Q: What is the target, and where is its site?

A: It is a DUF2835 family protein from Piscirickettsia, possibly just one domain. The site is mostly helical, with some strand and loop residues.

Q: The target sequence is: MPTTRFYLNLSYEQVMRYYQGQAEIVYVQDIYGRRVQFPANLLRQLVNRQGVYGLFEIEYSVDGKCIAVKKITP

The starting antibody Fv is: VH: QVQLQQPGAELVKPGASVKLSCKASGYTFTGYWMHWVKQRPGHGLEWIGEIDPKNGETNYNEKIQKKATLTADKSSSTAFMQLSSLTSEDSAVYYCAREGGLKLMAVWGAGTTVTVSS VL: DILLTQSPAILSVSPGERVSFSCRASQSVLMHLHWYQQRTNGSPRLLIKYASTLQSGIPSRFSGSGSGTDFTLSINSVESEDIANYYCQQDDSYPFTFGSGTKLEIK

This is the structural model for those sequences.
């Protein structure tokens, strides 16, 4: 399955703006500079009280839909 | 339009099991976690657990004697909760609720009233 | 478990009055506090998410405030359709918990 990697550097307050606001889609650039978007609910298990930080990998279906986001541990 | 359809009532005997359904429509079933909540008269609302219909991952309320098993069928867009070893304390309304944010129970079914006769 | 204490158990007000519902958490839940309305024979309806954000489709007379341990739901001009029970709920920590509710009555 196709994957790509991207960094997230979102404070707790920035993450909560997705869930408190109207925006439900996260927009980032991957490590190759390509635009990536995914539903904010894919961060569900990754959010902590400091926010969401680090390197992450997104997996796509063959249709190009986002199906998973996971943290890449160093 | 997001809808969660639940049967209105189930009558069961003590010691039996029942499998409650929650049929989802109007959205991509595998894109959102589903929660289950129990409401007894005089005891308020009690969170039972949650399931990710995409992969079957579950979290249960560990502070309550485990009565429930959560499953999901992607082909029918239906979440299920099986309740086992029923007693009169399990007589309640059981709701399913779709997640609509970070663990937020945003859309609710009408609930199934379970009556355990004894 | 995080205990949510709602007070008072019953609020009785006249139409058009402002009313406030209190919810106090036994420990901080940050902004992870939500408010639900439940009318007689109805299912819970989400009113306010994340302490203060009005859910889509909810009338603007509803508002929420607070963070940490002390939270308030307000109706700035009560209408007869607002007769219901109101619950707070937290999802900061497992297991998720609900307050015991406040019943709103109209005189």
């Amino acid at each position: 399955m196709p994957t790509t990697r991207f960094y997230l550097n979102l404070s707790y307050e920035q993450v909560m703006r997705y869930y408190q606001g109207q925006a439900e889609i996260v927009y980032v650039q991957d490590i190759y500079g390509r635009r990536v978007q995914f539903p904010a609910n894919l961060l569900r298990q990754l959010v902590n009280r400091q926010g969401v930080y680090g390197l992450f990998e997104i997996e796509y279906s063959v249709d190009g839909k986002c199906i998973a986001v996971k943290k890449i541990t160093p | 339009q997001v809808q969660l359809q639940q049967p209105g009532a189930e009558l069961v005997k003590p010691g039996a099991s029942v499998k409650l359904s929650c049929k989802a429509s109007g959205y991509t079933f595998t894109g959102y976690w589903m929660h289950w909540v129990k409401q007894r008269p005089g005891h308020g609302l009690e969170w039972i657990g949650e399931i990710d219909p995409k992969n079957g991952e579950t979290n249960y309320n560990e502070k309550i004697q485990k009565k429930a098993t959560l499953t999901a069928d992607k082909s029918s867009s239906t979440a299920f909760m099986q309740l086992s070893s029923l007693t009169s304390e399990d007589s309640a309304v059981y709701y399913c609720a779709r997640e609509g944010g970070l663990k937020l129970m945003a859309v609710w079914g009408a609930g199934t009233t379970v009556t355990v006769s004894s | 478990d995080i205990l949510l204490t709602q007070s008072p158990a019953i609020l009785s007000v006249s139409p058009g009055e402002r009313v406030s519902f209190s919810c106090r958490a036994s420990q901080s839940v940050l902004m992870h506090l939500h408010w639900y309305q439940q009318r007689t024979n109805g299912s819970p309806r989400l009113l306010i998410k994340y302490a203060s954000t009005l859910q889509s489709g909810i009338p603007s007379r509803f508002s929420g405030s607070g963070s940490g341990t002390d939270f308030t739901l307000s109706i700035n001009s009560v209408e007869s359709e607002d007769i219901a029970n109101y619950y707070c709920q937290q999802d900061d920590s497992y297991p998720f918990t609900f307050g015991s509710g406040t019943k709103l009555e109209i005189k």

How should I read the results?

A: All structures and binding outcomes here are computed, with no experimental support. HC and LC mark the antibody's heavy and light chains, numbered sequentially along each. Every mutant is built on and compared with the reference, the best design so far.

Q: Would the HC E57L mutant outcompete the starting design for the target?

A: No, it is predicted to lose badly. HC E57, in CDR-H2, only grazes target Q45, yet with leucine no reliable pose emerges. So faint a contact does not explain the loss. The start remains the reference.

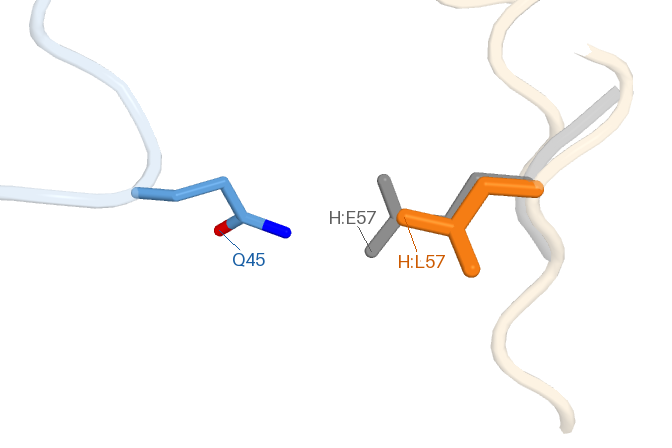
HC E57L near target Q45, laid onto the earlier pose, with the old side chain gray, the new one orange and target residues blue. The close-ups each come from a single predicted structure, whose polar contacts are dashed; the description keeps to bonds found in a majority of the models.

Q: After HC G31I, does the binder attach better than before?

A: Yes, it is predicted to attach better. This CDR-H1 position keeps its backbone hydrogen bond to target N41, and HC L102 gains one to target R44. Isoleucine makes no new contact itself, so it may help by restricting the loop's flexibility. This mutant becomes the reference.

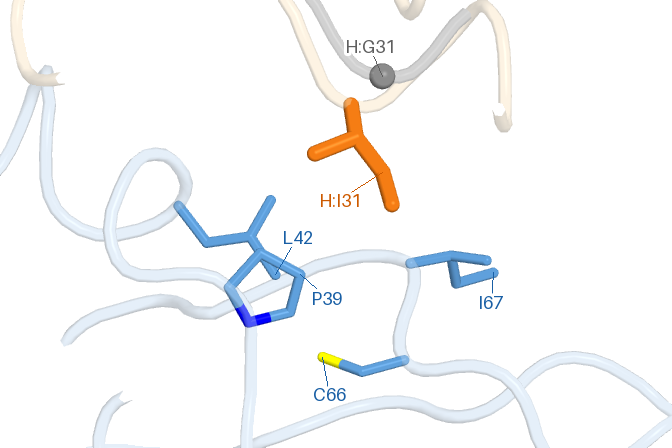
HC G31I with target P39, L42, C66 and I67.

Q: Is binding lost with LC D92Q?

A: Yes, predicted binding declines sharply. LC D92, in CDR-L3, forms a salt bridge with target R49. Neutral glutamine cannot do that, and the model finds no dependable placement, suggesting the bridge anchors the binder. Aspartate stays.

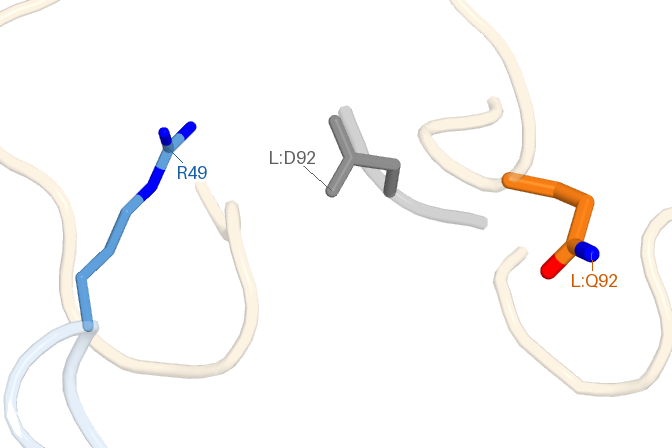
LC D92Q with target R49.

Q: Would LC Y50R outcompete the reference?

A: No, it is expected to lose by a wide margin. LC Y50, in CDR-L2, rests against target M16, Y19 and Q20. With arginine the pose is uncertain, perhaps because a flexible, charged chain replaces a broad aromatic face poorly. The substitution is dropped.

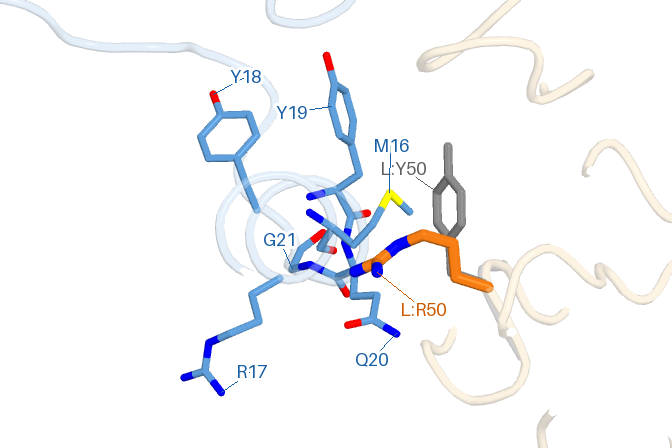
LC Y50R laid onto the earlier pose, with target M16 through G21.

Q: Does HC L102I make the binder attach better?

A: No, in the model it attaches less well. At this CDR-H3 position, isoleucine keeps leucine's contacts with target Y19 and V47, but loses M16 and the backbone hydrogen bonds to target N41 and R44. Branching nearer the backbone probably alters the fit. Leucine stays.

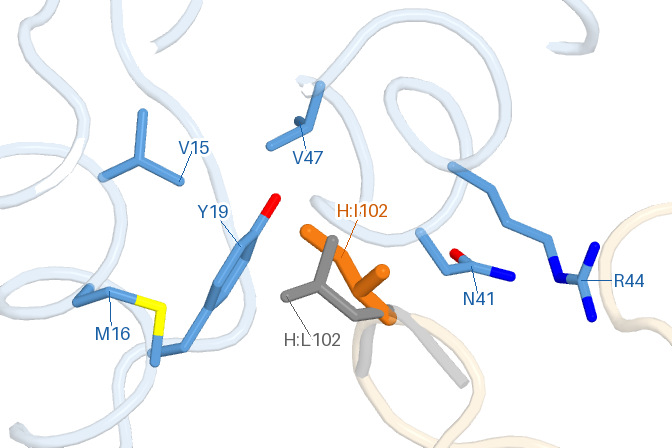
HC L102I with target V15, M16, Y19, N41, R44 and V47.

Q: Is binding lost with LC Y50S?

A: Yes, computed binding falls steeply, and no trustworthy pose remains. Serine has a hydroxyl but no ring to cover target M16, Y19 and Q20, so the ring seems to be what matters. The reference stands.

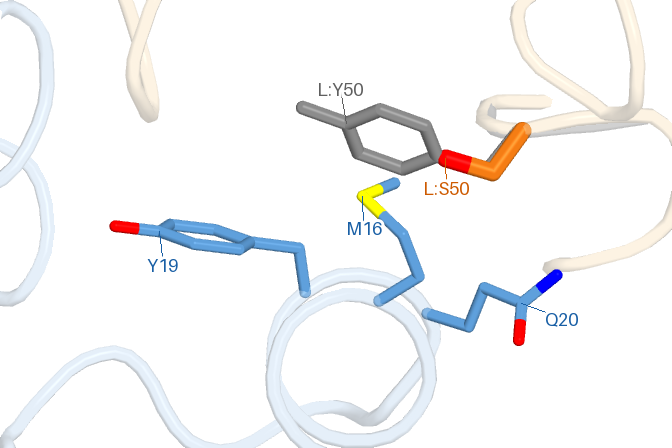
LC Y50S laid onto the earlier pose, with target M16, Y19 and Q20.

Q: Would LC Y50D outcompete the reference?

A: No, it is predicted to lose. The binder adopts another pose, in which the aspartate leaves tyrosine's helical patch and forms a salt bridge with target R49. That apparently cannot repay the lost packing, and tyrosine is retained.

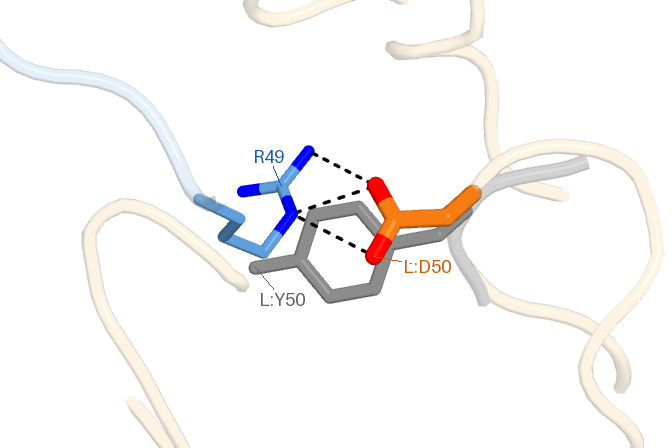
LC Y50D with target R49, the old binder laid onto the new pose.

Q: After LC H32Q, does the binder attach better?

A: Yes, modelled attachment improves. In CDR-L1, glutamine keeps histidine's hydrogen bond to target Y12 but gives up contact with M16. LC K49 gains a salt bridge to target E24 and a hydrogen bond to the target Y19 backbone. The HC G101 backbone also bonds to E24, while HC L102 loses its bond to target R44. A more flexible side chain may let the binder settle differently. This is the new reference.

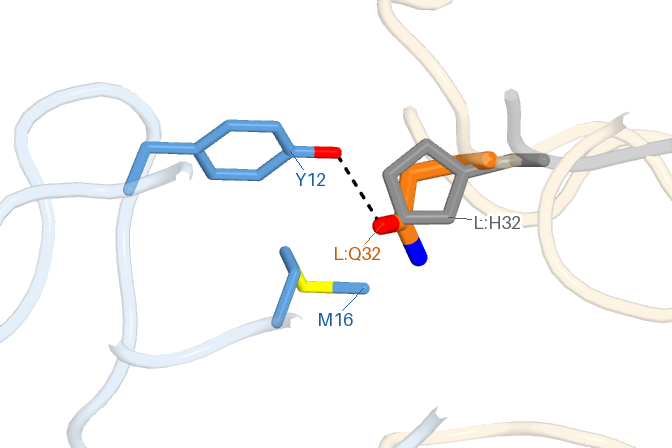
LC H32Q with target Y12 and M16.

Q: Is binding lost with HC M105I?

A: Yes, it is predicted to decline. Neither residue at this CDR-H3 position keeps contact with the target, but the new links from HC G101 and LC K49 to target E24 and Y19 disappear. Methionine may support the loop from behind, and it stays.

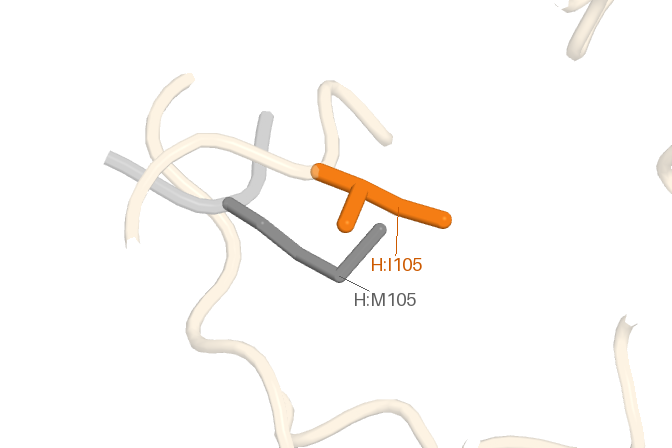
HC M105I, with no target residue close enough to draw.

Q: Would LC T53A outcompete the reference?

A: Yes, the prediction is that it would. In CDR-L2, alanine still touches target Q20 but loses threonine's hydrogen bond to it. HC I31 now reaches target P39, and HC L102 gains target L43 and a backbone bond to N41. HC L102 leaves target M16, and the hydrogen bonds from HC G101 to target E24 and LC K49 to target Y19 go. The smaller residue seems to let the heavy chain seat better. This mutant becomes the reference.

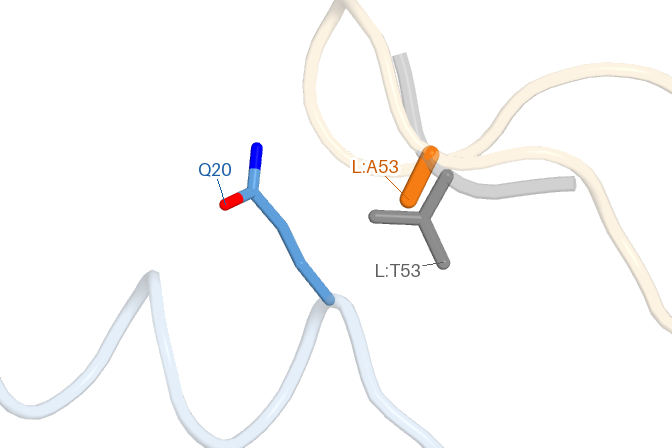
LC T53A with target Q20.

Q: Does the binder attach better after LC D92G?

A: No, it is predicted to attach far less well. Glycine forfeits the salt bridge to target R49. Although LC M31 picks up target Q20, HC I31 loses target P39, and HC E99 and L102 lose their hydrogen bonds to target N41. The bridge appears to steady distant contacts too, and aspartate is kept.

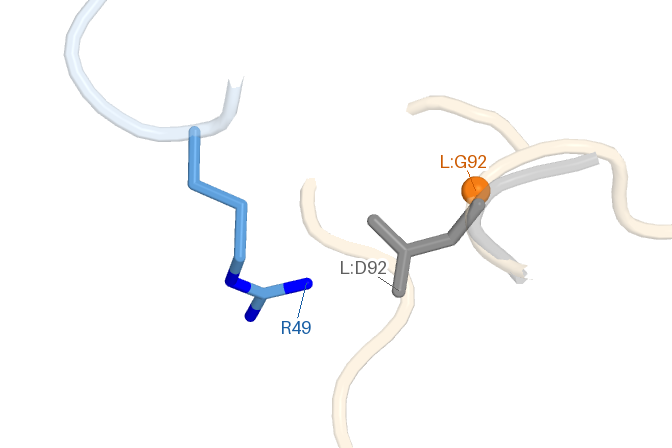
LC D92G with target R49.

Q: Is binding lost with LC A53L?

A: Yes, modelled binding drops heavily. Leucine touches target Q20 as alanine does, but HC I31 trades packing against target P39 and L42 for a backbone bond to N41, and HC E99 loses its bond to that residue. The added bulk may tilt the binder. Alanine stays.

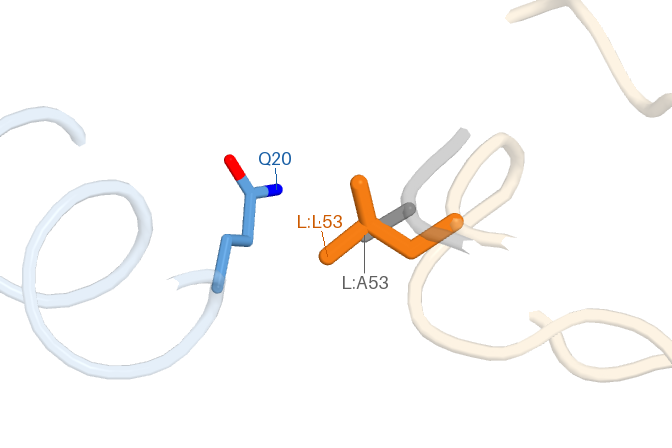
LC A53L with target Q20.

Q: Would LC L30P outcompete the reference?

A: No, it is expected to fall far behind. LC L30, in CDR-L1, lies against target Y12 and R49, whereas proline holds neither. The pose shifts: HC L102 regains target M16 but loses L43, and both it and HC E99 lose their bonds to target N41. Proline probably lacks the reach and may distort the loop, so leucine remains.

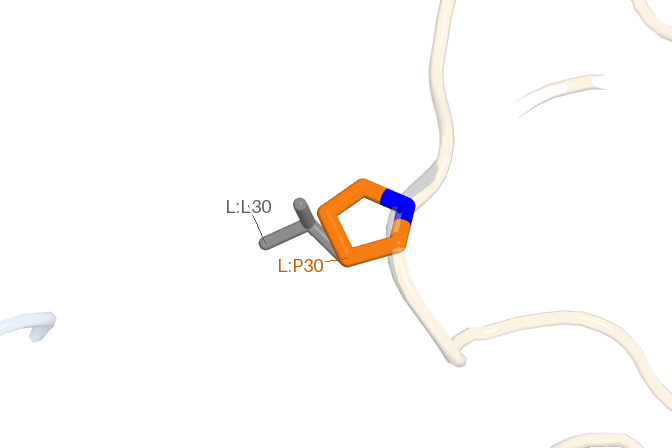
LC L30P, the old binder laid onto the new pose, with no target residue close enough to draw.

Q: After LC D92E, does the binder attach better?

A: No, predicted attachment is much weaker. Glutamate keeps the charge, yet the pose changes and it merely brushes target N48 instead of pairing with R49. Together with the glutamine and glycine mutants, this suggests that both charge and length matter. The reference is unchanged.

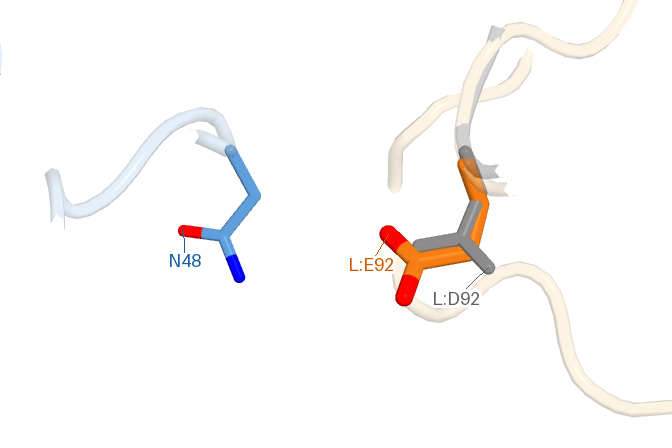
LC D92E with target N48, the old binder laid onto the new pose.

Q: Is binding lost with HC A106D?

A: Yes, computed binding declines. Neither side chain at this CDR-H3 position has a lasting target contact. However, HC E99, G101 and L102 all lose hydrogen bonds to target N41, while HC I31 gains one. The charge may unsettle the loop's base. Alanine is kept.

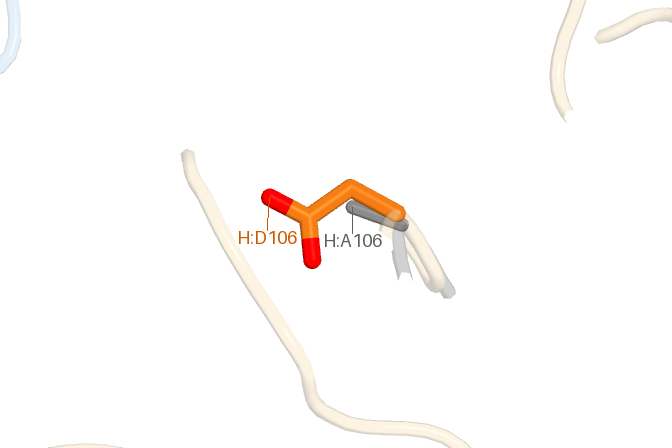
HC A106D, with no target residue close enough to draw.

Q: Would LC A53S outcompete the reference?

A: No, it is predicted to lose. Serine keeps alanine's contact with target Q20 and adds hydrogen bonds to its backbone and to target Q22. But LC Q32 loses the contact it has by now with target M16, and LC K49 loses a bond to the target G21 backbone. As with threonine, local hydrogen bonding seems to cost fit elsewhere. Alanine remains.

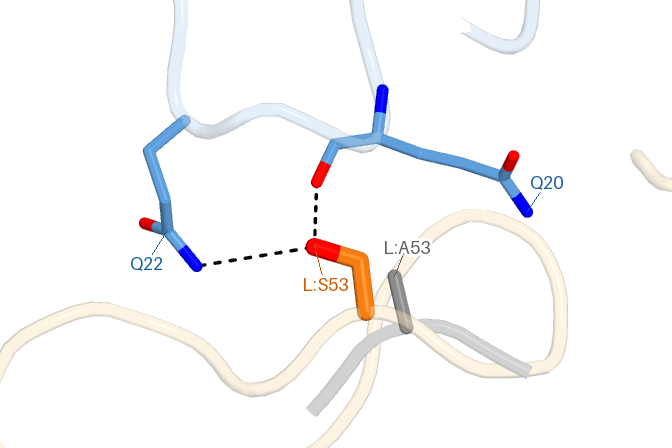
LC A53S with target Q20 and Q22.

Q: On the current reference, does HC L102I make the binder attach better?

A: No, here it is predicted to attach far less well. Isoleucine again holds target Y19 and V47, but loses L43, R44 and the backbone bond to N41, while LC Q32 loses target M16. Leucine's shape appears to suit this pocket in both backgrounds, and it stays.

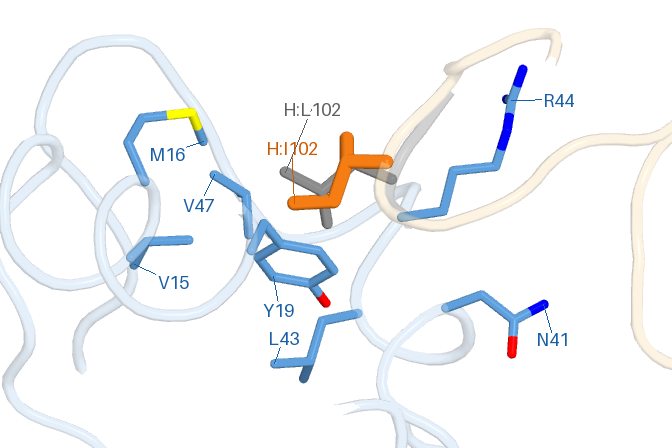
HC L102I with target V15, M16, Y19, N41, L43, R44 and V47.

Q: Which design is best overall?

A: The one carrying HC G31I, LC H32Q and LC T53A. It is predicted to bind far better than the start, with a confidently modelled interface.

Its sequence is: VH: QVQLQQPGAELVKPGASVKLSCKASGYTFTIYWMHWVKQRPGHGLEWIGEIDPKNGETNYNEKIQKKATLTADKSSSTAFMQLSSLTSEDSAVYYCAREGGLKLMAVWGAGTTVTVSS VL: DILLTQSPAILSVSPGERVSFSCRASQSVLMQLHWYQQRTNGSPRLLIKYASALQSGIPSRFSGSGSGTDFTLSINSVESEDIANYYCQQDDSYPFTFGSGTKLEIK

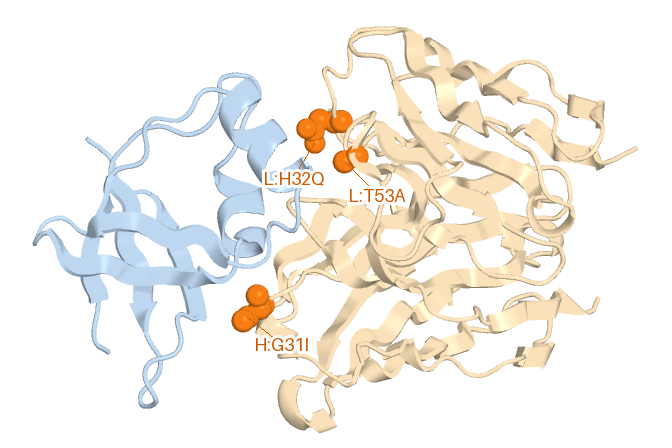
The whole final complex, with the target pale blue, the binder pale orange and side chains that differ from the start as orange spheres.

Q: What does this target want from a binder?

A: On the heavy chain, the predictions favor leucine at HC 102, against target Y19, L43, R44 and V47, and isoleucine at HC 31, which ends up against target P39 and L42. CDR-H3 hydrogen bonds to target N41. HC W33 and the acidic HC E50 and E99 surround target R44, though substitutions there are untested.

On the light chain, they favor aspartate at LC 92 for target R49, tyrosine at LC 50 across target M16, Y19 and Q20, and leucine at LC 30 against target Y12 and R49. Glutamine suits LC 32, bonding to target Y12, and a small nonpolar alanine suits LC 53.

They disfavor bulk or a hydroxyl at LC 53, removing the ring at LC 50, proline at LC 30, and even the conservative HC L102I and LC D92E. HC E57, M105 and A106 also look best left alone, despite having little or no contact with the target.